The surface this binder covers is mostly helical, with a small greasy patch of leucine and threonine flanked by acidic side chains and lysines. It belongs to an archaeal phosphoribosyl-ATP pyrophosphatase, shown here as a sequence that may be just one domain of the enzyme.

Target: MSGDGHDGDEVLDELFEVIESRKEELPDGSYTASLFTHEKGENAVLEKLGEETTELLLAAKDDDDEELAHEAADIVYHLLVLLSMKDMELADLRAELRKRR

Starting design: SQSEEYAEKSKELLKKVLEIIEEIAPEISPRKFRKFMRAVRILERLVQEDNPKDRGFIYLLVRLVYALVVRARNEVRAANQ

The design is an 81-residue minibinder that meets the target with its second and third helices. All structures and binding effects here are computed rather than measured, so they may be mistaken. Each mutant changes several binder residues at once and is compared with the baseline, the best design so far.

The first mutant combines D54Y, L68N and E75Y, all on helix 3. Asp54 grazes target Lys61, Leu68 rests on target Glu51 and Thr54, and Glu75 forms a salt bridge with target Lys40. Predicted binding is sharply reduced, and no reliable pose emerges. Giving up both hydrophobic packing and a charge pair may be too costly.

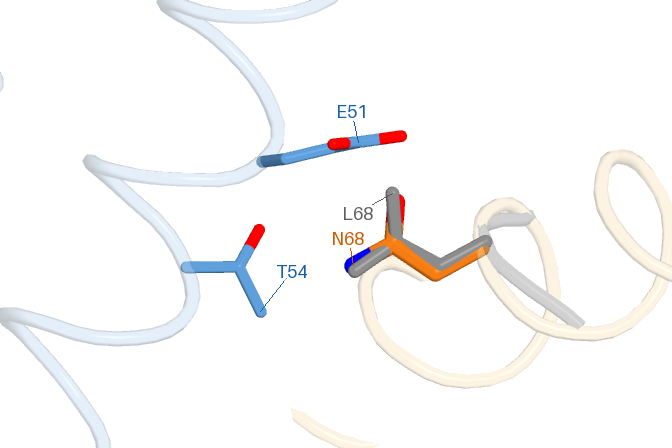
L68N beside target Glu51 and Thr54, with the old side chain in gray, the new one in orange and target residues in blue. Throughout, dashed lines are the polar contacts of just the one model drawn; the text counts only contacts that most of the models share.

Next come A39R, L64K and R71S. Ala39 just reaches target Leu58, Leu64 sits on target Thr54, and Arg71 lies against target Glu47 in a salt bridge. The modelled interface deteriorates. Arg39 pairs with the target's Glu51 and Glu55 and leans on Leu58, but Ser71 holds nothing steadily and Lys64 shifts to target Leu57. Binder Lys35, Arg38 and Leu61 also lose contacts, so the new bridges apparently do not cover the losses.

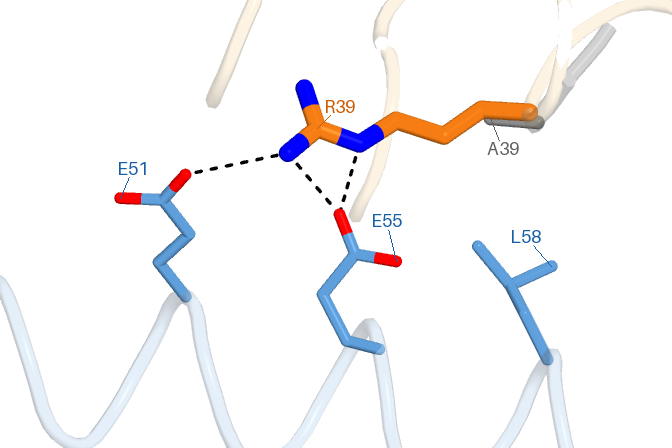
A39R with target Glu51, Glu55 and Leu58.

E27D, L64M and R71K alter Glu27, which has no steady target contact, along with the same Leu64 on target Thr54 and Arg71 on target Glu47. Predicted binding is improved, and this mutant becomes the baseline. Met64 spans the target's Thr54 and Leu57, while Lys71 bridges both Glu47 and Glu51, despite the like charge of target Lys40 nearby. Asp27 stays out of contact. The flexible methionine and the extra charge pairing are both plausible contributors, but their effects cannot be separated.

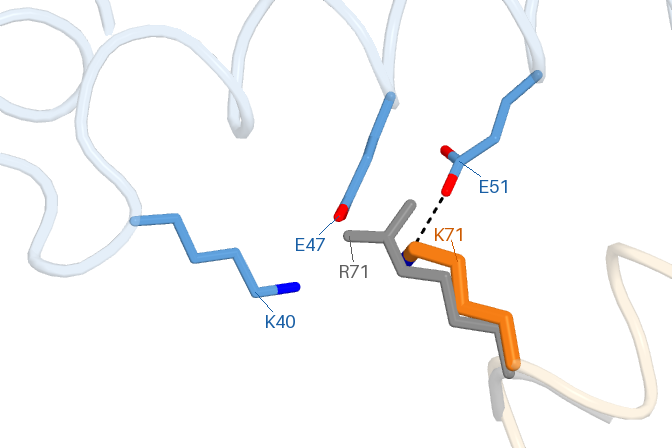
R71K with target Lys40, Glu47 and Glu51.

A39V, L43Y and L61F enlarge the side chains around target Leu58. Ala39 brushes it, Leu43 packs against it, and Leu61 covers both it and target Leu57. The combination is computed to be strongly unfavorable, with no dependable pose. Aromatic rings may be too bulky for this patch.

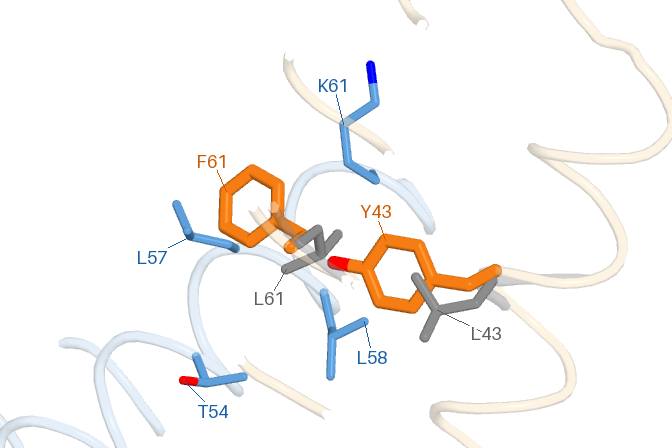
L61F and L43Y laid onto the baseline pose, with target Thr54, Leu57, Leu58 and Lys61.

In K35L, L61I and E75I, the outgoing residues are Lys35 against target Glu55, Leu61 on the target's leucine pair, and Glu75, bridged to target Lys40 but close to target Glu47. The modelled interface deteriorates badly. Ile61 still reaches both leucines, but Leu35 only skims Glu55, Ile75 has no lasting partner, and binder Lys71 stops packing on Glu47. Lost contacts at the charged edge are a likely cause, though isoleucine's branched shape could matter too.

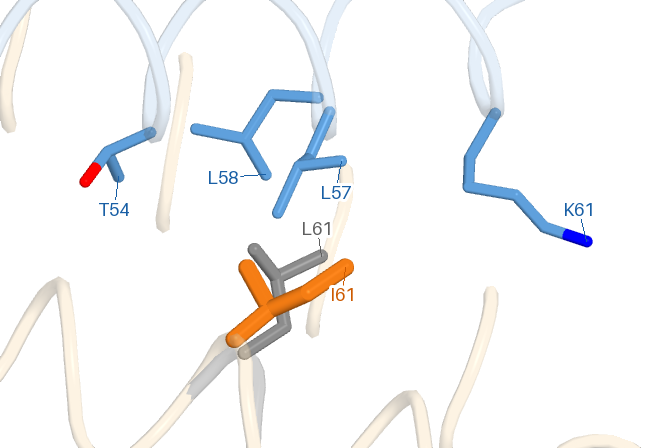
L61I with target Thr54, Leu57, Leu58 and Lys61.

Another mutant carries L46K, D54E and M64W. Leu46 lies along target Lys61, Asp54 hardly touches that lysine, and Met64 covers target Thr54 and Leu57. These changes are predicted to diminish binding greatly, and the model finds no convincing placement. Lys46 would put one positive charge beside another, and tryptophan may not fit where methionine does.

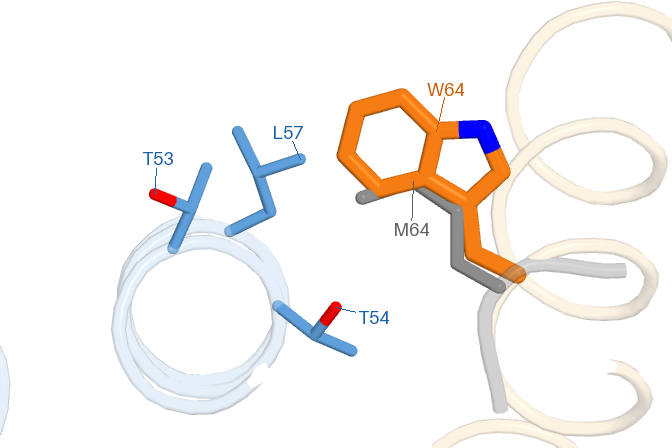
M64W with target Thr53, Thr54 and Leu57.

L18E, E22K and D54E change two helix 1 residues without steady target contacts, plus the Asp54 that grazes target Lys61. The modelled interface improves, and all three mutations enter the baseline. Glu54, one carbon longer than aspartate, now forms a salt bridge with Lys61, although binder Lys35 loosens from target Glu55. Glu18 and Lys22 stay clear of the target. The added reach is the simplest explanation, which would point to L46K or M64W as the previous mutant's trouble, but an indirect effect from helix 1 remains possible.

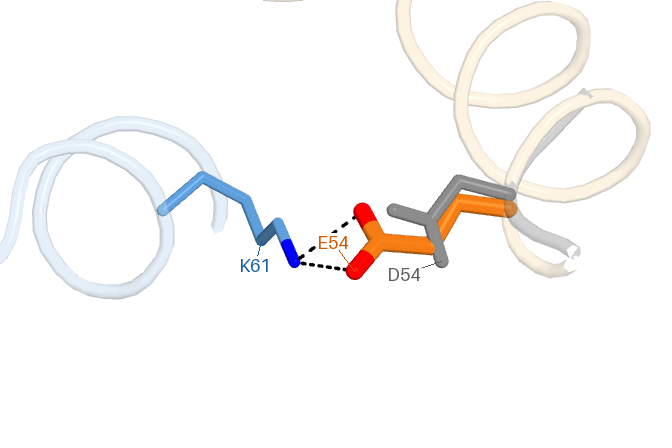
D54E with target Lys61.

With E5R, Y66Q and K71L, the only steady target contacts at stake are those of Lys71, which bridges target Glu47 and Glu51. Predicted binding falls steeply, and no trustworthy pose remains. Leucine cannot pair with those acids, and replacing Tyr66 or Glu5 might also disturb the binder's own fold.

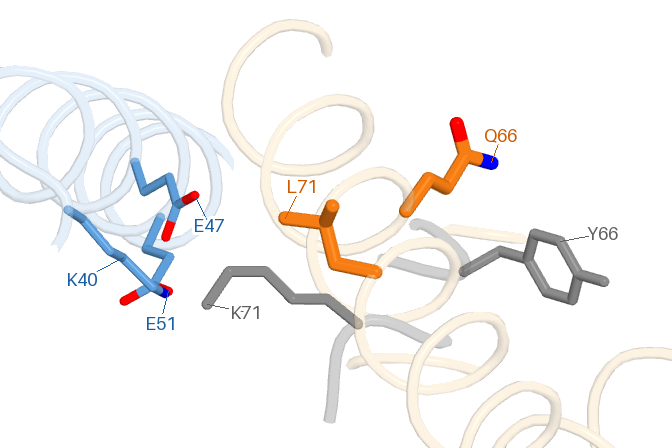
K71L and Y66Q laid onto the baseline pose, with target Lys40, Glu47 and Glu51.

R45Y, E54S and K71R each replace a charged contact. Arg45 bridges target Asp62 and hydrogen-bonds to the backbone of target Lys61, Glu54 pairs with that lysine's side chain, and Lys71 holds target Glu47 and Glu51. The set is computed to be highly unfavorable, leaving the pose uncertain. Arginine at 71 is compatible with the starting interface, so suspicion falls mainly on the polar links removed around Lys61.

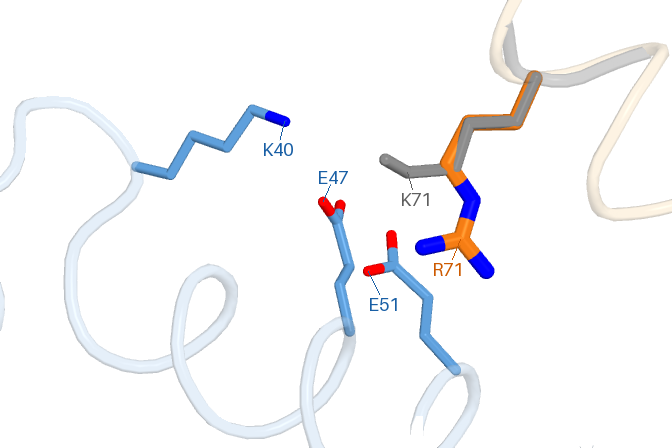
K71R laid onto the baseline pose, with target Lys40, Glu47 and Glu51.

Then come K35R, L43F and L61F. Lys35 now only brushes target Glu55, while Leu43 and Leu61 both press on target Leu58. Predicted binding is much reduced, without a credible pose. As before, aromatic rings occupy both 43 and 61, which suggests crowding but does not show which position objects.

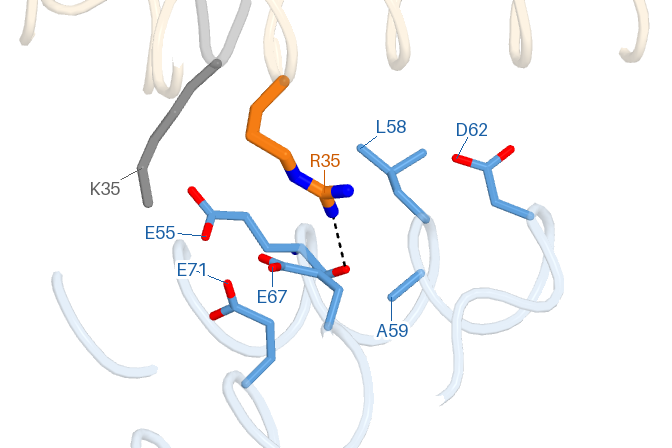
K35R with target Glu55, Leu58, Asp62 and neighboring residues.

E12K, M64L and K71M replace Glu12, which is away from the interface, Met64 on target Thr54 and Leu57, and Lys71 between target Glu47 and Glu51. The mutations are predicted to diminish binding. Leu64 reaches Thr54 alone, and Met71 still lies against Glu47 but cannot form salt bridges. This fits the idea that reach at 64, charge at 71, or both are useful.

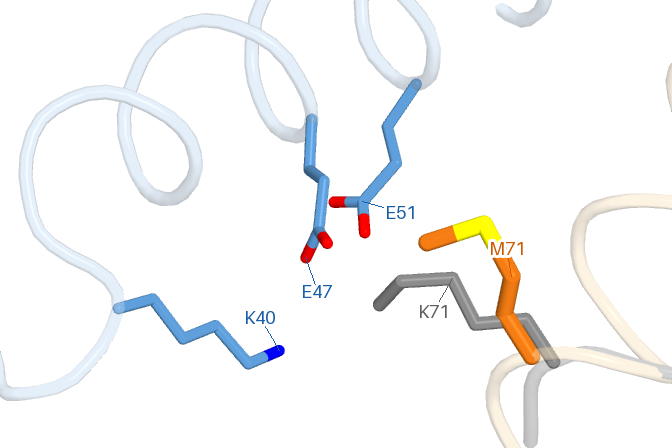
K71M with target Lys40, Glu47 and Glu51.

On helix 2, R38I, R45Q and L46E replace Arg38, bridged to target Asp62 and Asp64, Arg45, tied to target Asp62 and the Lys61 backbone, and Leu46, resting on Lys61. The modelled interface deteriorates severely. Ile38 scarcely meets Asp62, and Gln45 has no steady partner. Glu46 does pair with Lys61, but binder Glu54 and Phe57 lose their hold on it. Binder Leu43 also leaves target Leu58 as Ala39 settles against it. The new bridge seems merely to displace an existing one, while the aspartates lose their arginines.

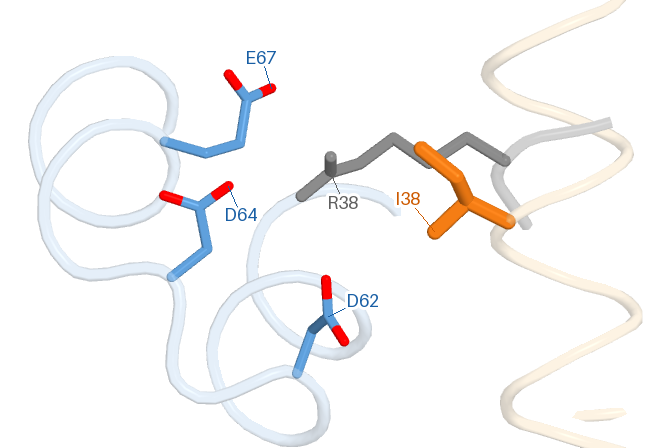
R38I with target Asp62, Asp64 and Glu67.

K35V, L43E and K71D affect Lys35's faint touch on target Glu55, Leu43's packing on target Leu58, and Lys71's bridges to target Glu47 and Glu51. Predicted binding drops heavily, and the binder has no well-defined position. Asp71 would face two acids and Glu43 would bring charge onto a hydrophobic patch, either of which could be costly.

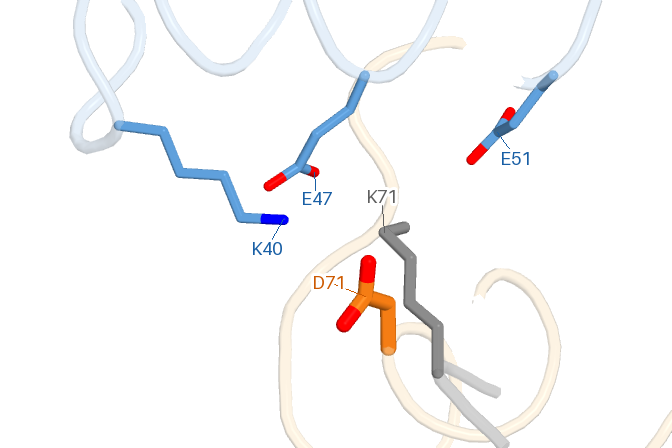
K71D laid onto the baseline pose, with target Lys40, Glu47 and Glu51.

A39L, I42G and L43A redistribute bulk around target Leu58, which Ala39 grazes and Ile42 and Leu43 pack against; Ile42 also meets target Asp62. The result is computed to be very unfavorable. Gly42 and Ala43 hardly reach Leu58, and Leu39 lands on target Glu55. Binder Phe57 and Met64 gain contacts with target Leu57 and Thr53 respectively, but binder Arg38, Arg45 and Leu61 lose some of theirs. Uncovering Leu58 probably lets the interface shift, and glycine may also weaken the helix.

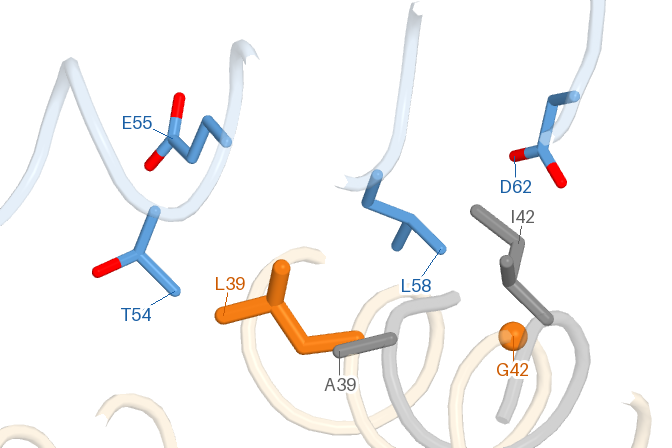
A39L and I42G with target Thr54, Glu55, Leu58 and Asp62.

R38N, R45K and F57E change both arginines facing the target's aspartates, along with Phe57, which packs on target Lys61. Predicted binding is reduced. Lys45 keeps the bridge to target Asp62 but not the backbone hydrogen bond, and neither Asn38 nor Glu57 finds a steady partner. The distant bridge from binder Glu75 to target Lys40 also disappears. Keeping a positive charge at 45 may soften the loss.

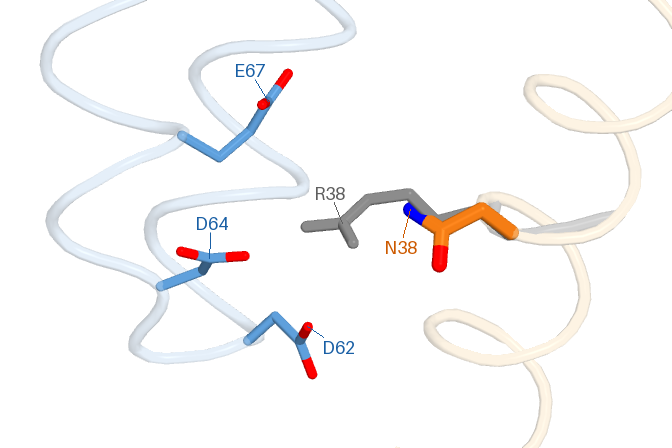
R38N with target Asp62, Asp64 and Glu67.

I42H, L46E and E75S replace Ile42 on target Leu58 and Asp62, Leu46 on target Lys61, and Glu75 opposite target Lys40. This mutant is predicted to diminish binding drastically and yields no reliable pose. Making two packing residues polar while removing a salt bridge probably leaves too little to hold the helices in place.

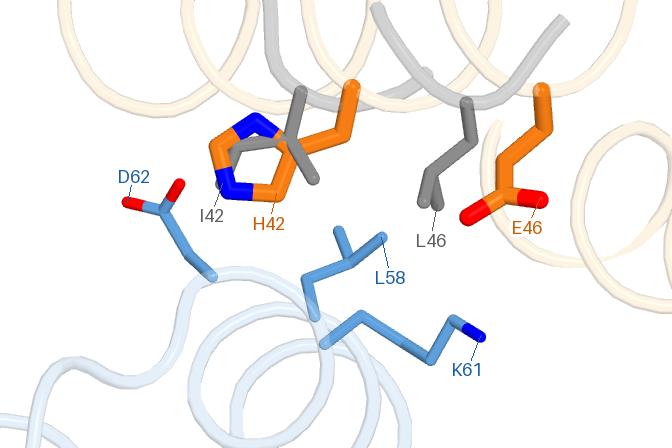
I42H and L46E with target Leu58, Lys61 and Asp62.

The best design overall carries E27D, L64M and R71K together with L18E, E22K and D54E. Its predicted binding is greatly improved over the start, and its interface is modelled with confidence.

Final design: SQSEEYAEKSKELLKKVEEIIKEIAPDISPRKFRKFMRAVRILERLVQEDNPKERGFIYLLVRMVYALVVKARNEVRAANQ

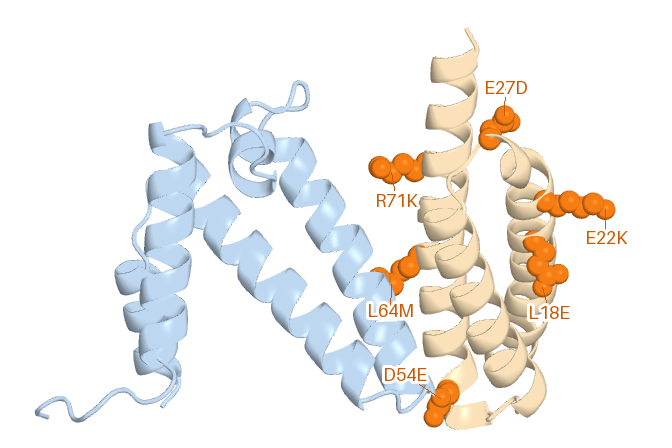
The final complex, with the target in pale blue, the binder in pale orange and side chains that differ from the start as orange spheres.

The predictions favor a closely fitted aliphatic center, though the mutations always come in groups and no single preference is isolated. Binder Ile42, Leu43 and Leu61 cover target Leu58, while Met64 and Leu68 extend the packing over the target's Thr54, Leu57 and Glu51. Binder Leu46 and Phe57 lie along target Lys61.

Around that center, the models favor long side chains of complementary charge: Arg38 and Arg45 for the target's Asp62 and Asp64, Lys71 for its Glu47 and Glu51, Glu54 for its Lys61, and Glu75 for its Lys40. They argue against aromatic bulk at binder positions 43, 61 and 64, small or polar residues at 42 and 43, charge at 46, and neutral or acidic residues at 71. A new salt bridge looks most promising when it leaves the existing packing and charge pairs largely in place.